User: The target is a response regulator transcription factor from Micrococcales, possibly a single domain of it: MAAVRSHYEVLPGLTPREREILDHVVAGRTYGEIARTLVVSEKTVGSHISNMLRKTGAANRLDLFRLATRPVDGTPRPSS

The starting binder is a nanobody: EVQLVESGGGLVQAGGSLRLSCVASGITIENNVLAWYRQPPGNERDWVATIRGDNLNYADSVKGRFTVSRDNAKNTLYLQMNSLEPEDTATYYCWDINARIWGQGTLVTVSS

This is the structural model for those sequences.
């Protein structure tokens, strides 16, 4: 039945830290919020996000958010 | 059926060059985000390069040596690899982010 949103596989080759930060990006958190939660600097958060943008071709965080939140099984539109 | 098929791998001496191809069928790659990954023996797949429109991005370890390009008329993604090093030895895969499919891979072995 419904495959749940295990969308980490949409963006292959992310490090465990990048995947962790991606979860916060999907949740809409700021660099500062992410930095506090993960006990790292904002510059460190920014570096991880920049690497994800390079890997995915995303132009910015919003674009990265869109890529990360796309439905996994593509376009299962009820077209009947 | 939707497929990506890599080719062009082989054995090459350090300092040499190879060009990999990834031919797509069943989908059109022109507007898609495409990437090359590689899997060294015994390791996980590592990102190599991504192309999105005019935007080209490379892993630091290959920047200046590898070039990704696309020929939309042939529905084919390319990876030109120059100045190869033994550390470049891996199975190389193409990945279409939009279609979420992998190719089967092509092995590149760089000997010293």
């Amino acid at each position: 039945m419904a495959a749940v949103r295990s969308h980490y596989e949409v963006l292959p080759g992310l490090t465990p830290r990048e995947r962790e930060i991606l979860d916060h990006v999907v949740a809409g958190r700021t660099y500062g919020e992410i930095a506090r939660t993960l006990v790292v600097s904002e510059k460190t958060v920014g570096s991880h996000i920049s690497n994800m943008l390079r890997k995915t071709g995303a132009a910015n965080r919003l674009d990265l958010f869109r890529l990360a939140t796309r439905p996994v099984d593509g376009t299962p539109r009820p077209s009947s | 059926e939707v497929q990506l098929v890599e080719s062009g791998g082989g054995l090459v001496q350090a300092g040499g060059s190879l060009r990999l191809s990834c031919v797509a069928s069943g989908i059109t790659i022109e507007n898609n985000v495409l990437a090359w990954y590689r899997q060294p023996p015994g390791n996980e797949r590592d990102w190599v390069a991504t192309i999105r429109g005019d935007n080209l991005n490379y892993a630091d370890s290959v920047k200046g040596r590898f070039t990704v390009s696309r020929d939309n008329a042939k529905n084919t993604l390319y990876l030109q690899m120059n100045s190869l090093e033994p550390e470049d030895t891996a199975t190389y895969y193409c990945w279409d982010i939009n279609a979420r499919i992998w190719g089967q891979g092509t092995l590149v072995t760089v000997s010293s």

Where do they meet?

Expert: The site combines the target's V10 to G13 stretch with L53 to A59, D63, L67 and R70 to V72. The nanobody's CDR2 lies along target R54 to G57, its CDR3 reaches V10, P12, T56, L67 and R70, and its framework contacts P12, R54 and K55. Numbering runs sequentially along each chain, without an antibody scheme. All structures and outcomes here are computed, and none is an experimental measurement.

User: What do N31D and Y58M do together?

Expert: This mutant is predicted to boost binding and becomes the current lead. Position 31 in CDR1 makes no lasting contact either way. Position 58 in CDR2 hydrogen bonds to target R54 through its backbone, which methionine preserves. The binder's R52 stops packing against target G57. These contacts don't explain the gain.

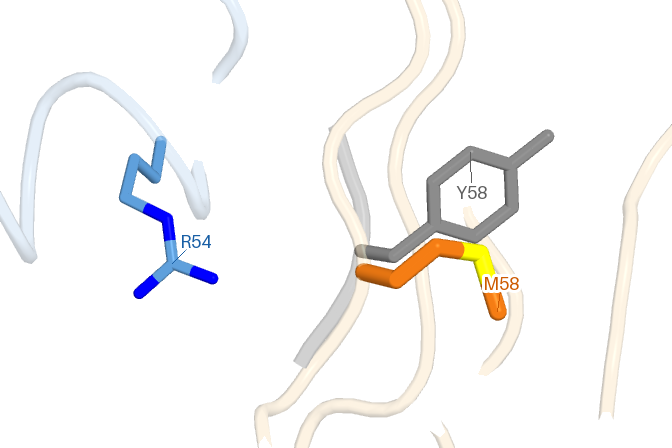
Y58M beside target R54, with the old side chain gray, the new one orange and target residues blue. The close-ups each come from a single predicted structure, whose polar contacts are dashed; the text goes by what most predictions agree on, which may be fewer bonds.

User: What about T50I with N57L?

Expert: The pair is predicted to be strongly deleterious, and no reliable pose emerges. In the lead, these CDR2 residues rest against the target and hydrogen bond to its backbone, T50 at K55 and N57 at R54. Hydrocarbon side chains cannot make those bonds, which may contribute.

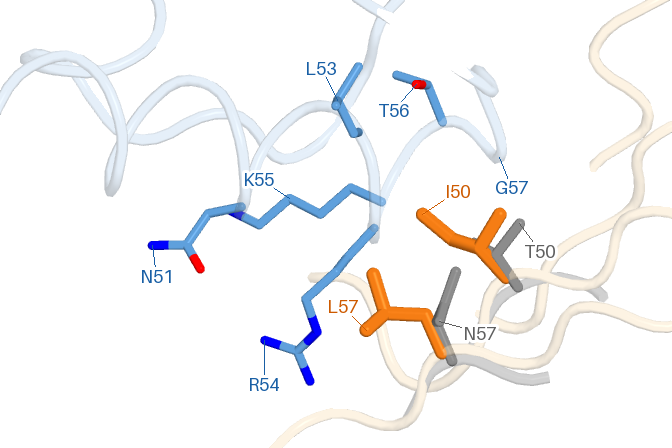
T50I and N57L laid onto the earlier pose, near target R54 and K55.

User: And the polar pair T50N and N57Q?

Expert: Predicted binding falls sharply, with no dependable placement. Both amides can hydrogen bond, but they reach farther than the residues they replace. Meeting the target's backbone probably takes the right geometry as well as polarity.

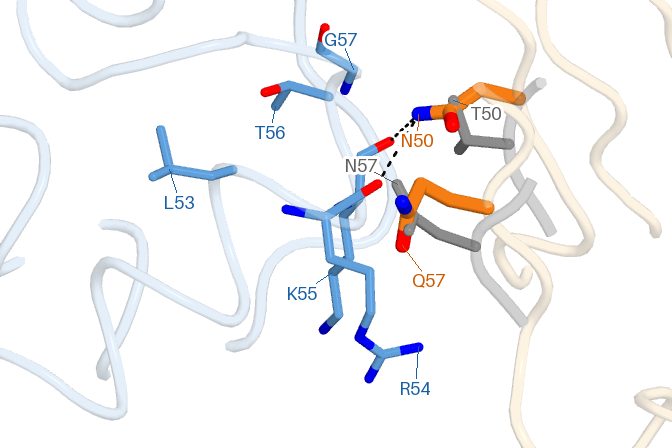
T50N and N57Q by target L53 to G57.

User: How about going smaller, with T50S and N57G?

Expert: This is also predicted to be highly deleterious, and the pose is uncertain. Serine keeps the hydroxyl but lacks threonine's methyl, while glycine has no side chain to offer target R54. Lost packing or a looser loop could be responsible.

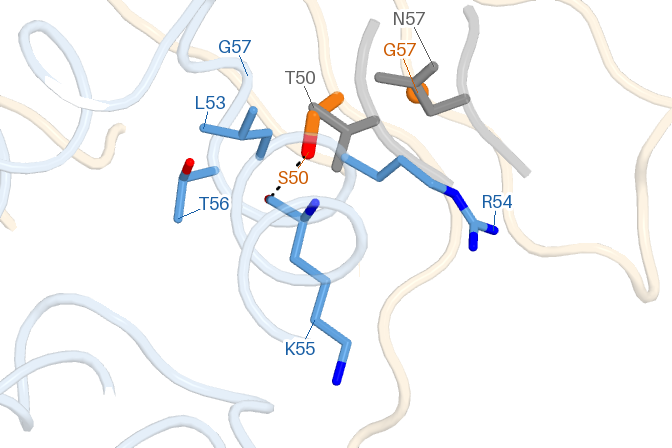
T50S and N57G near target R54 and K55.

User: What does I97F do in CDR3?

Expert: It is predicted to boost binding greatly and joins the current lead. Isoleucine lies against target T56 and L67, whereas phenylalanine lies against L11 and T56. The binder's W95 also gains contact with target V10. The flat, nonpolar ring plausibly fills the space between the two target segments better.

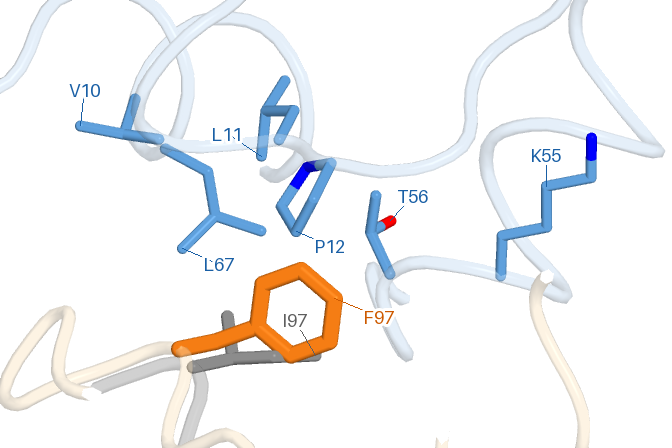
I97F among target V10, L11, P12, T56 and L67.

User: And R100Y, farther along CDR3?

Expert: The swap is predicted to be deleterious. Although R100 sits near the like charge of target R70, it hydrogen bonds to the backbone of L67, R70 and P71. Tyrosine keeps the packing on V10 and R70 and adds V72, but bonds only to R70. The binder's N98 also loses its backbone bond to R70. Arginine's hydrogen bonding seems to outweigh any repulsion.

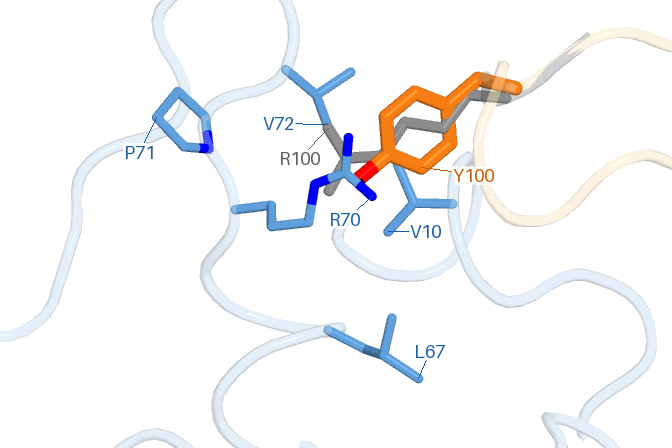
R100Y with target V10, L67 and R70 to V72.

User: What happens with V33P and R100S?

Expert: Together they are predicted to diminish binding severely. Position 33 in CDR1 only grazes the target before and after. Serine falls short of arginine's backbone partners and just brushes target V10. That is a likely cause, though proline could also distort CDR1.

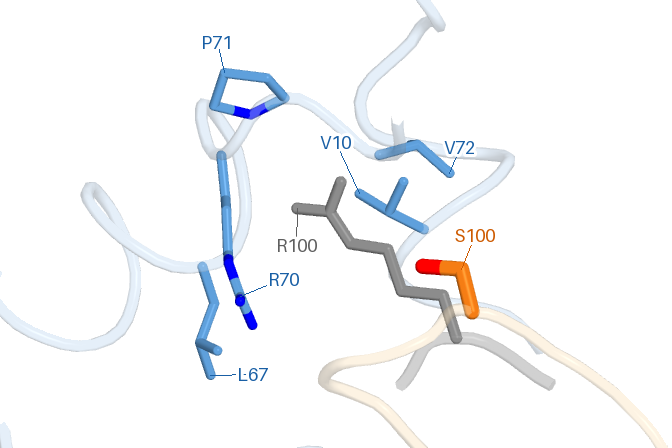
R100S near target V10, L67 and R70.

User: How does V33T with N98D fare?

Expert: This mutant is predicted to be beneficial and becomes the current lead. T33 skims target T56 and G57 as valine does, and D98 in CDR3 retains the backbone bond to target R70. A negative charge near that arginine may help, but no salt bridge appears, and neither swap can be credited alone.

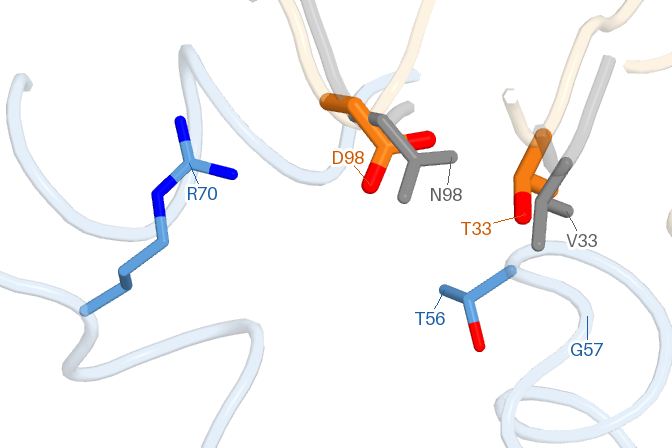
N98D and V33T with target T56, G57 and R70.

User: What about T50N paired with N57H?

Expert: A large loss of binding is predicted. N50 bonds to the backbone of target R54 and K55 but gives up threonine's packing, and H57 loses its hydrogen bond and hardly reaches R54. The binder's R52 loses its bond to G57, and F97 its current packing on K55. A new salt bridge from binder E44 to target R19 apparently cannot compensate.

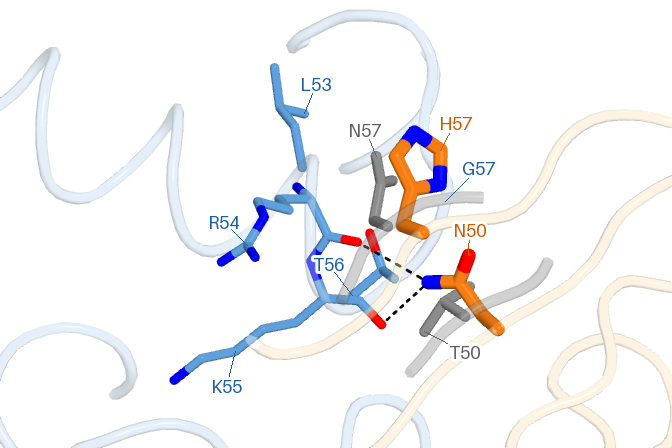
T50N and N57H along target L53 to G57.

User: And T33V with F97Y?

Expert: These are predicted to be strongly deleterious. V33 remains at the fringe. Y97 keeps target L11 and T56, adds V10 and P12, trades packing on K55 for a bond to its backbone, and bonds to R70 through its own backbone. Meanwhile binder R100 loses its bond to L67. Extra contacts need not mean a better fit.

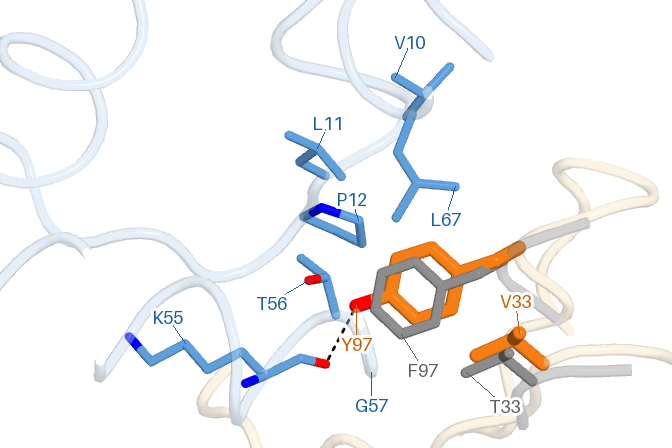
F97Y and T33V near target V10 to P12 and K55 to G57.

User: What does R52S do in CDR2?

Expert: It is predicted to be neutral, so the lead keeps R52. Serine gives up both the bond to target G57's backbone and the salt bridge with D63. Elsewhere, binder E44 pairs with target R19, and binder K63 approaches the like charge of target R54. Arginine's contacts may be worth little, or their loss may be offset.

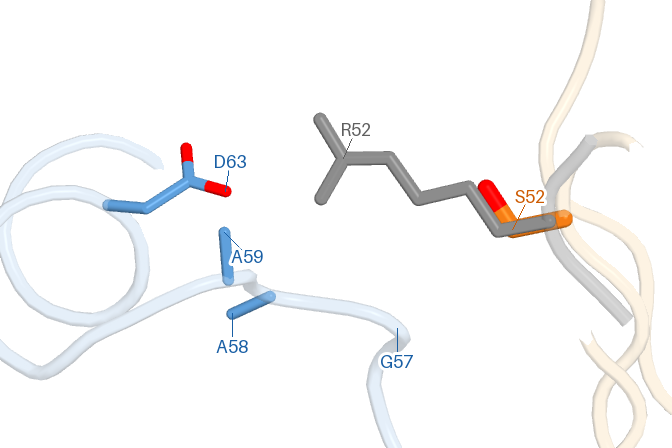
R52S beside target G57, A58, A59 and D63.

User: Does the larger ring of F97W change anything?

Expert: It is predicted to diminish binding. Tryptophan keeps phenylalanine's partners, adds target P12 and L67, and bonds to the K55 backbone. However, binder W95 loses contact with V10, and R100 loses its bond to R70's backbone. The extra bulk may displace its CDR3 neighbours.

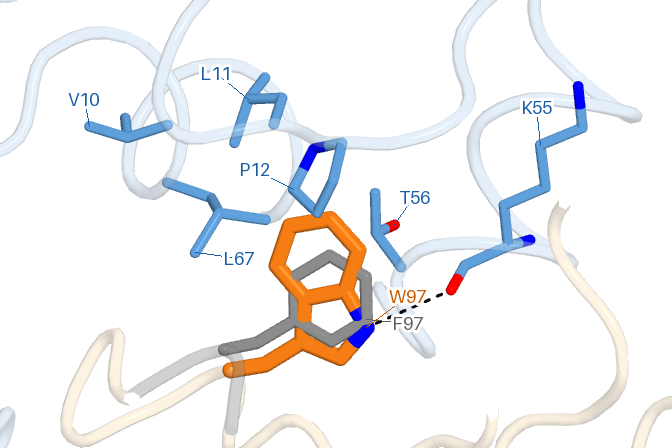
F97W among target V10 to P12, K55, T56 and L67.

User: And T50W by itself?

Expert: The prediction is strongly deleterious, with no trustworthy pose. Threonine fits against target K55 and bonds to its backbone, and an indole probably cannot fit there. This shows that a swap at 50 alone can account for a large predicted loss.

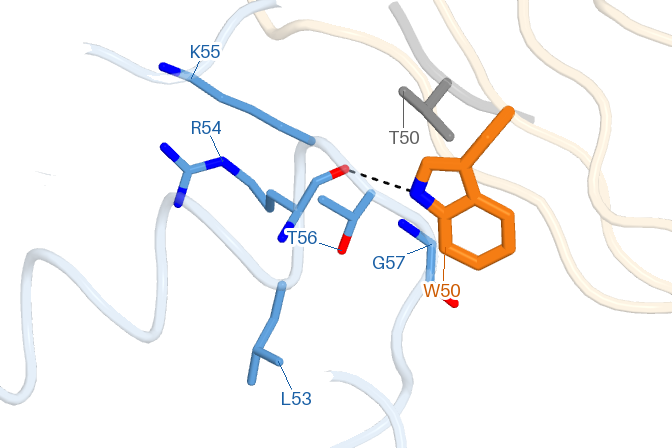
T50W beside target R54, K55 and T56.

User: What about T33E with F97Y?

Expert: Binding is predicted to drop steeply, and the complex has no well-defined arrangement. Glutamate puts a longer, charged side chain where threonine skims target T56 and G57, while tyrosine adds a hydroxyl to the ring by L11, K55 and T56. Either could interfere.

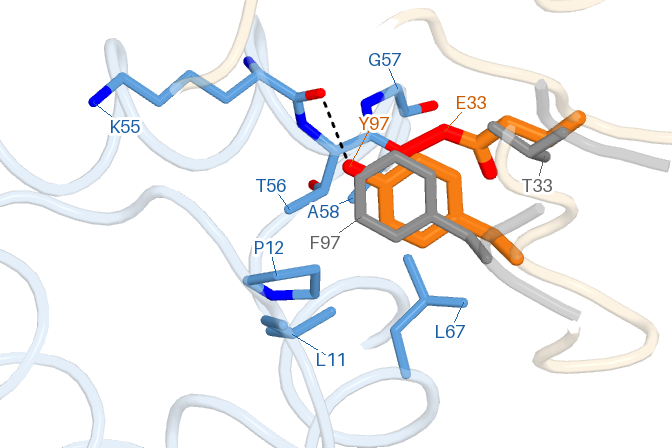
F97Y and T33E near target L11, P12 and K55 to A58.

User: And D31L with F97Y?

Expert: This too is predicted to be highly deleterious. Neither residue at 31 holds on to the target. Y97 again reaches target P12 and exchanges packing on K55 for a bond to its backbone. Suspicion falls on the tyrosine, although an indirect effect of L31 remains possible.

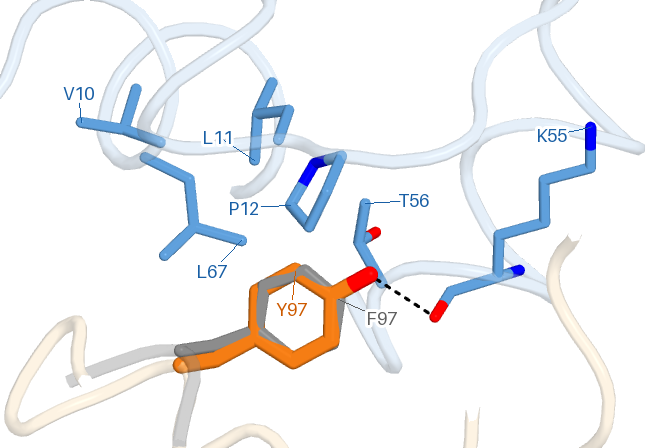
F97Y with target L11, P12, K55 and T56.

User: How do T50H and R100K fare?

Expert: They are predicted to diminish binding greatly, leaving no credible pose. Histidine puts a ring in threonine's close fit against target K55. Lysine keeps the charge but lacks the branched, planar tip with which arginine bonds to the backbone of L67 and R70. Their effects can't be separated.

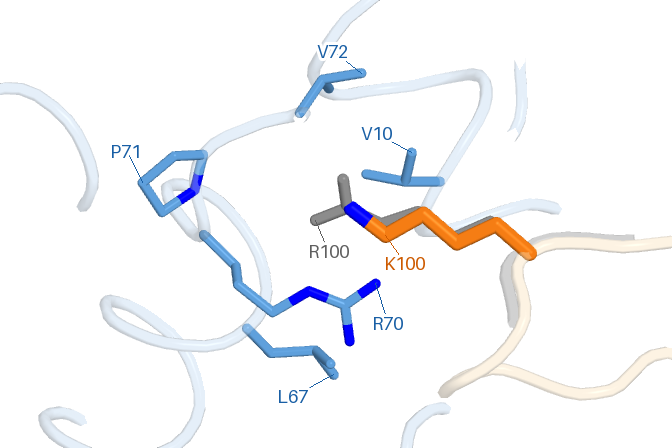
R100K laid onto the earlier pose, near target V10, L67 and R70.

User: What about N57Y with W95M?

Expert: A strongly deleterious effect is predicted, again without a settled pose. Tyrosine replaces the compact amide at target R54 with a bulky ring. Methionine removes the broad CDR3 ring lying against target V10 and P12. Both parts of the site may suffer.

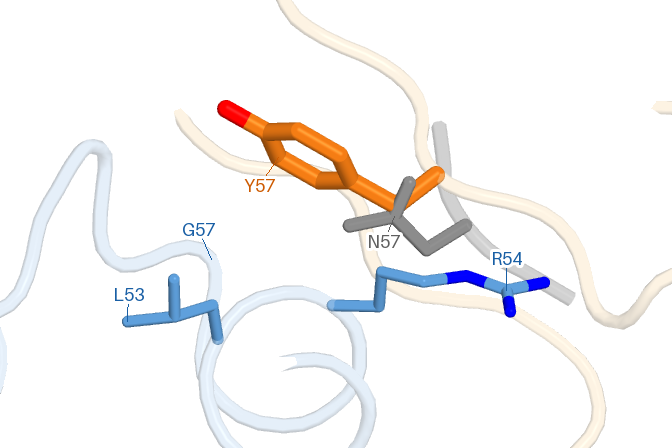
N57Y near target L53, R54 and G57.

User: And N57D alone?

Expert: Predicted binding is essentially unchanged, and the lead keeps N57. Aspartate still packs against target R54 but exchanges the bond to its backbone for a salt bridge. With nearly the same shape as asparagine, it seems to make an even trade.

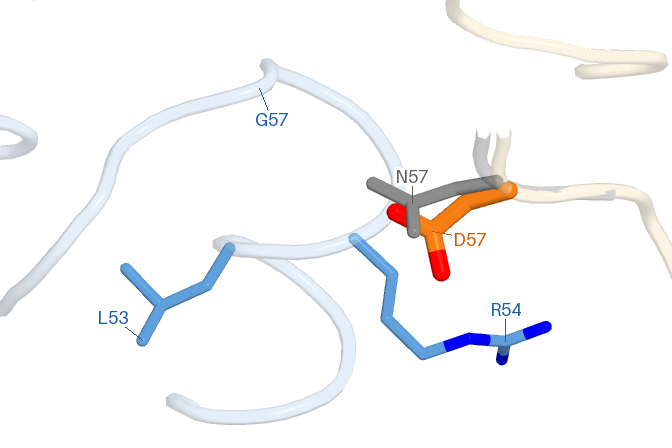
N57D beside target L53, R54 and G57.

User: What does F97Y do alone?

Expert: It is predicted to be strongly deleterious. Tyrosine keeps target L11, K55 and T56, adds P12 and bonds to the K55 backbone, so the contacts don't explain the loss. Burying the hydroxyl may cost more than its bond returns. This swap could by itself account for the losses in the paired mutants containing it.

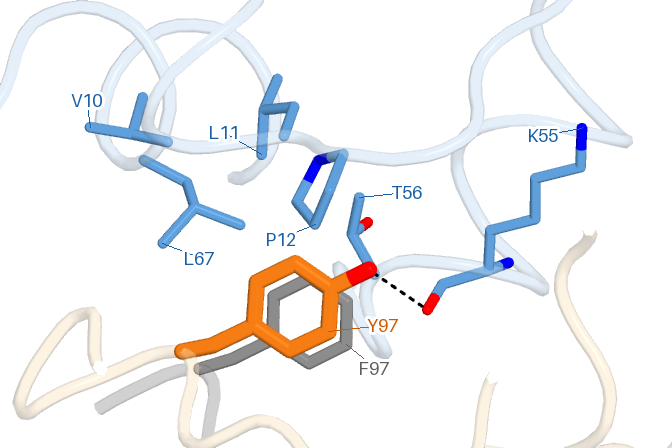
F97Y among target V10 to P12, K55, T56 and L67.

User: Which design comes out best overall?

Expert: The current lead, carrying N31D, V33T, Y58M, I97F and N98D. It is predicted to bind far better than the start, with a confidently modelled interface.

Its sequence is: EVQLVESGGGLVQAGGSLRLSCVASGITIEDNTLAWYRQPPGNERDWVATIRGDNLNMADSVKGRFTVSRDNAKNTLYLQMNSLEPEDTATYYCWDFDARIWGQGTLVTVSS

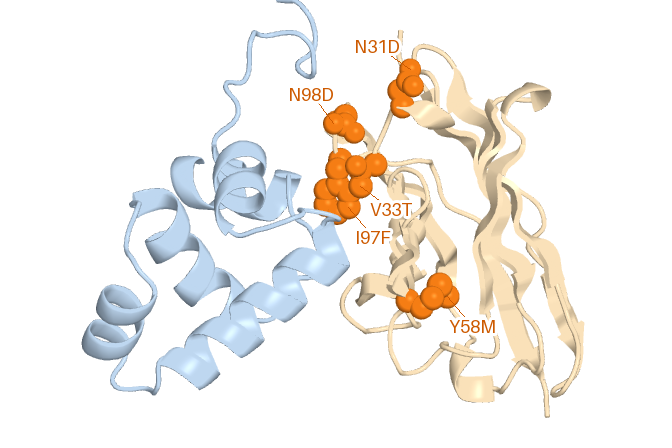
The final complex, with the target pale blue, the binder pale orange and side chains that differ from the start as orange spheres.

User: So what does this target want from a binder?

Expert: The predictions favor a nonpolar ring at binder position 97, against target L11, K55 and T56. Phenylalanine does best, ahead of isoleucine, tryptophan and tyrosine. Beside it, binder Y37, W95 and W102 cover target P12, while W47 and D60 engage R54, though none of these is varied alone.

Along target R54 and K55, the predictions favor compact polar side chains: threonine at binder position 50, and asparagine or aspartate at 57. Every mutant replacing T50 fares far worse, although only T50W is isolated. At 100, they favor arginine, which bonds to the target's backbone at L67 and R70.

Binder R52 appears dispensable despite its salt bridge. D31 with M58, and T33 with D98, are favored as pairs, for reasons that remain unclear. The predictions argue against bulk at 50, giving up arginine at 100, and enlarging the ring at 97, especially with a hydroxyl, even when that adds contacts.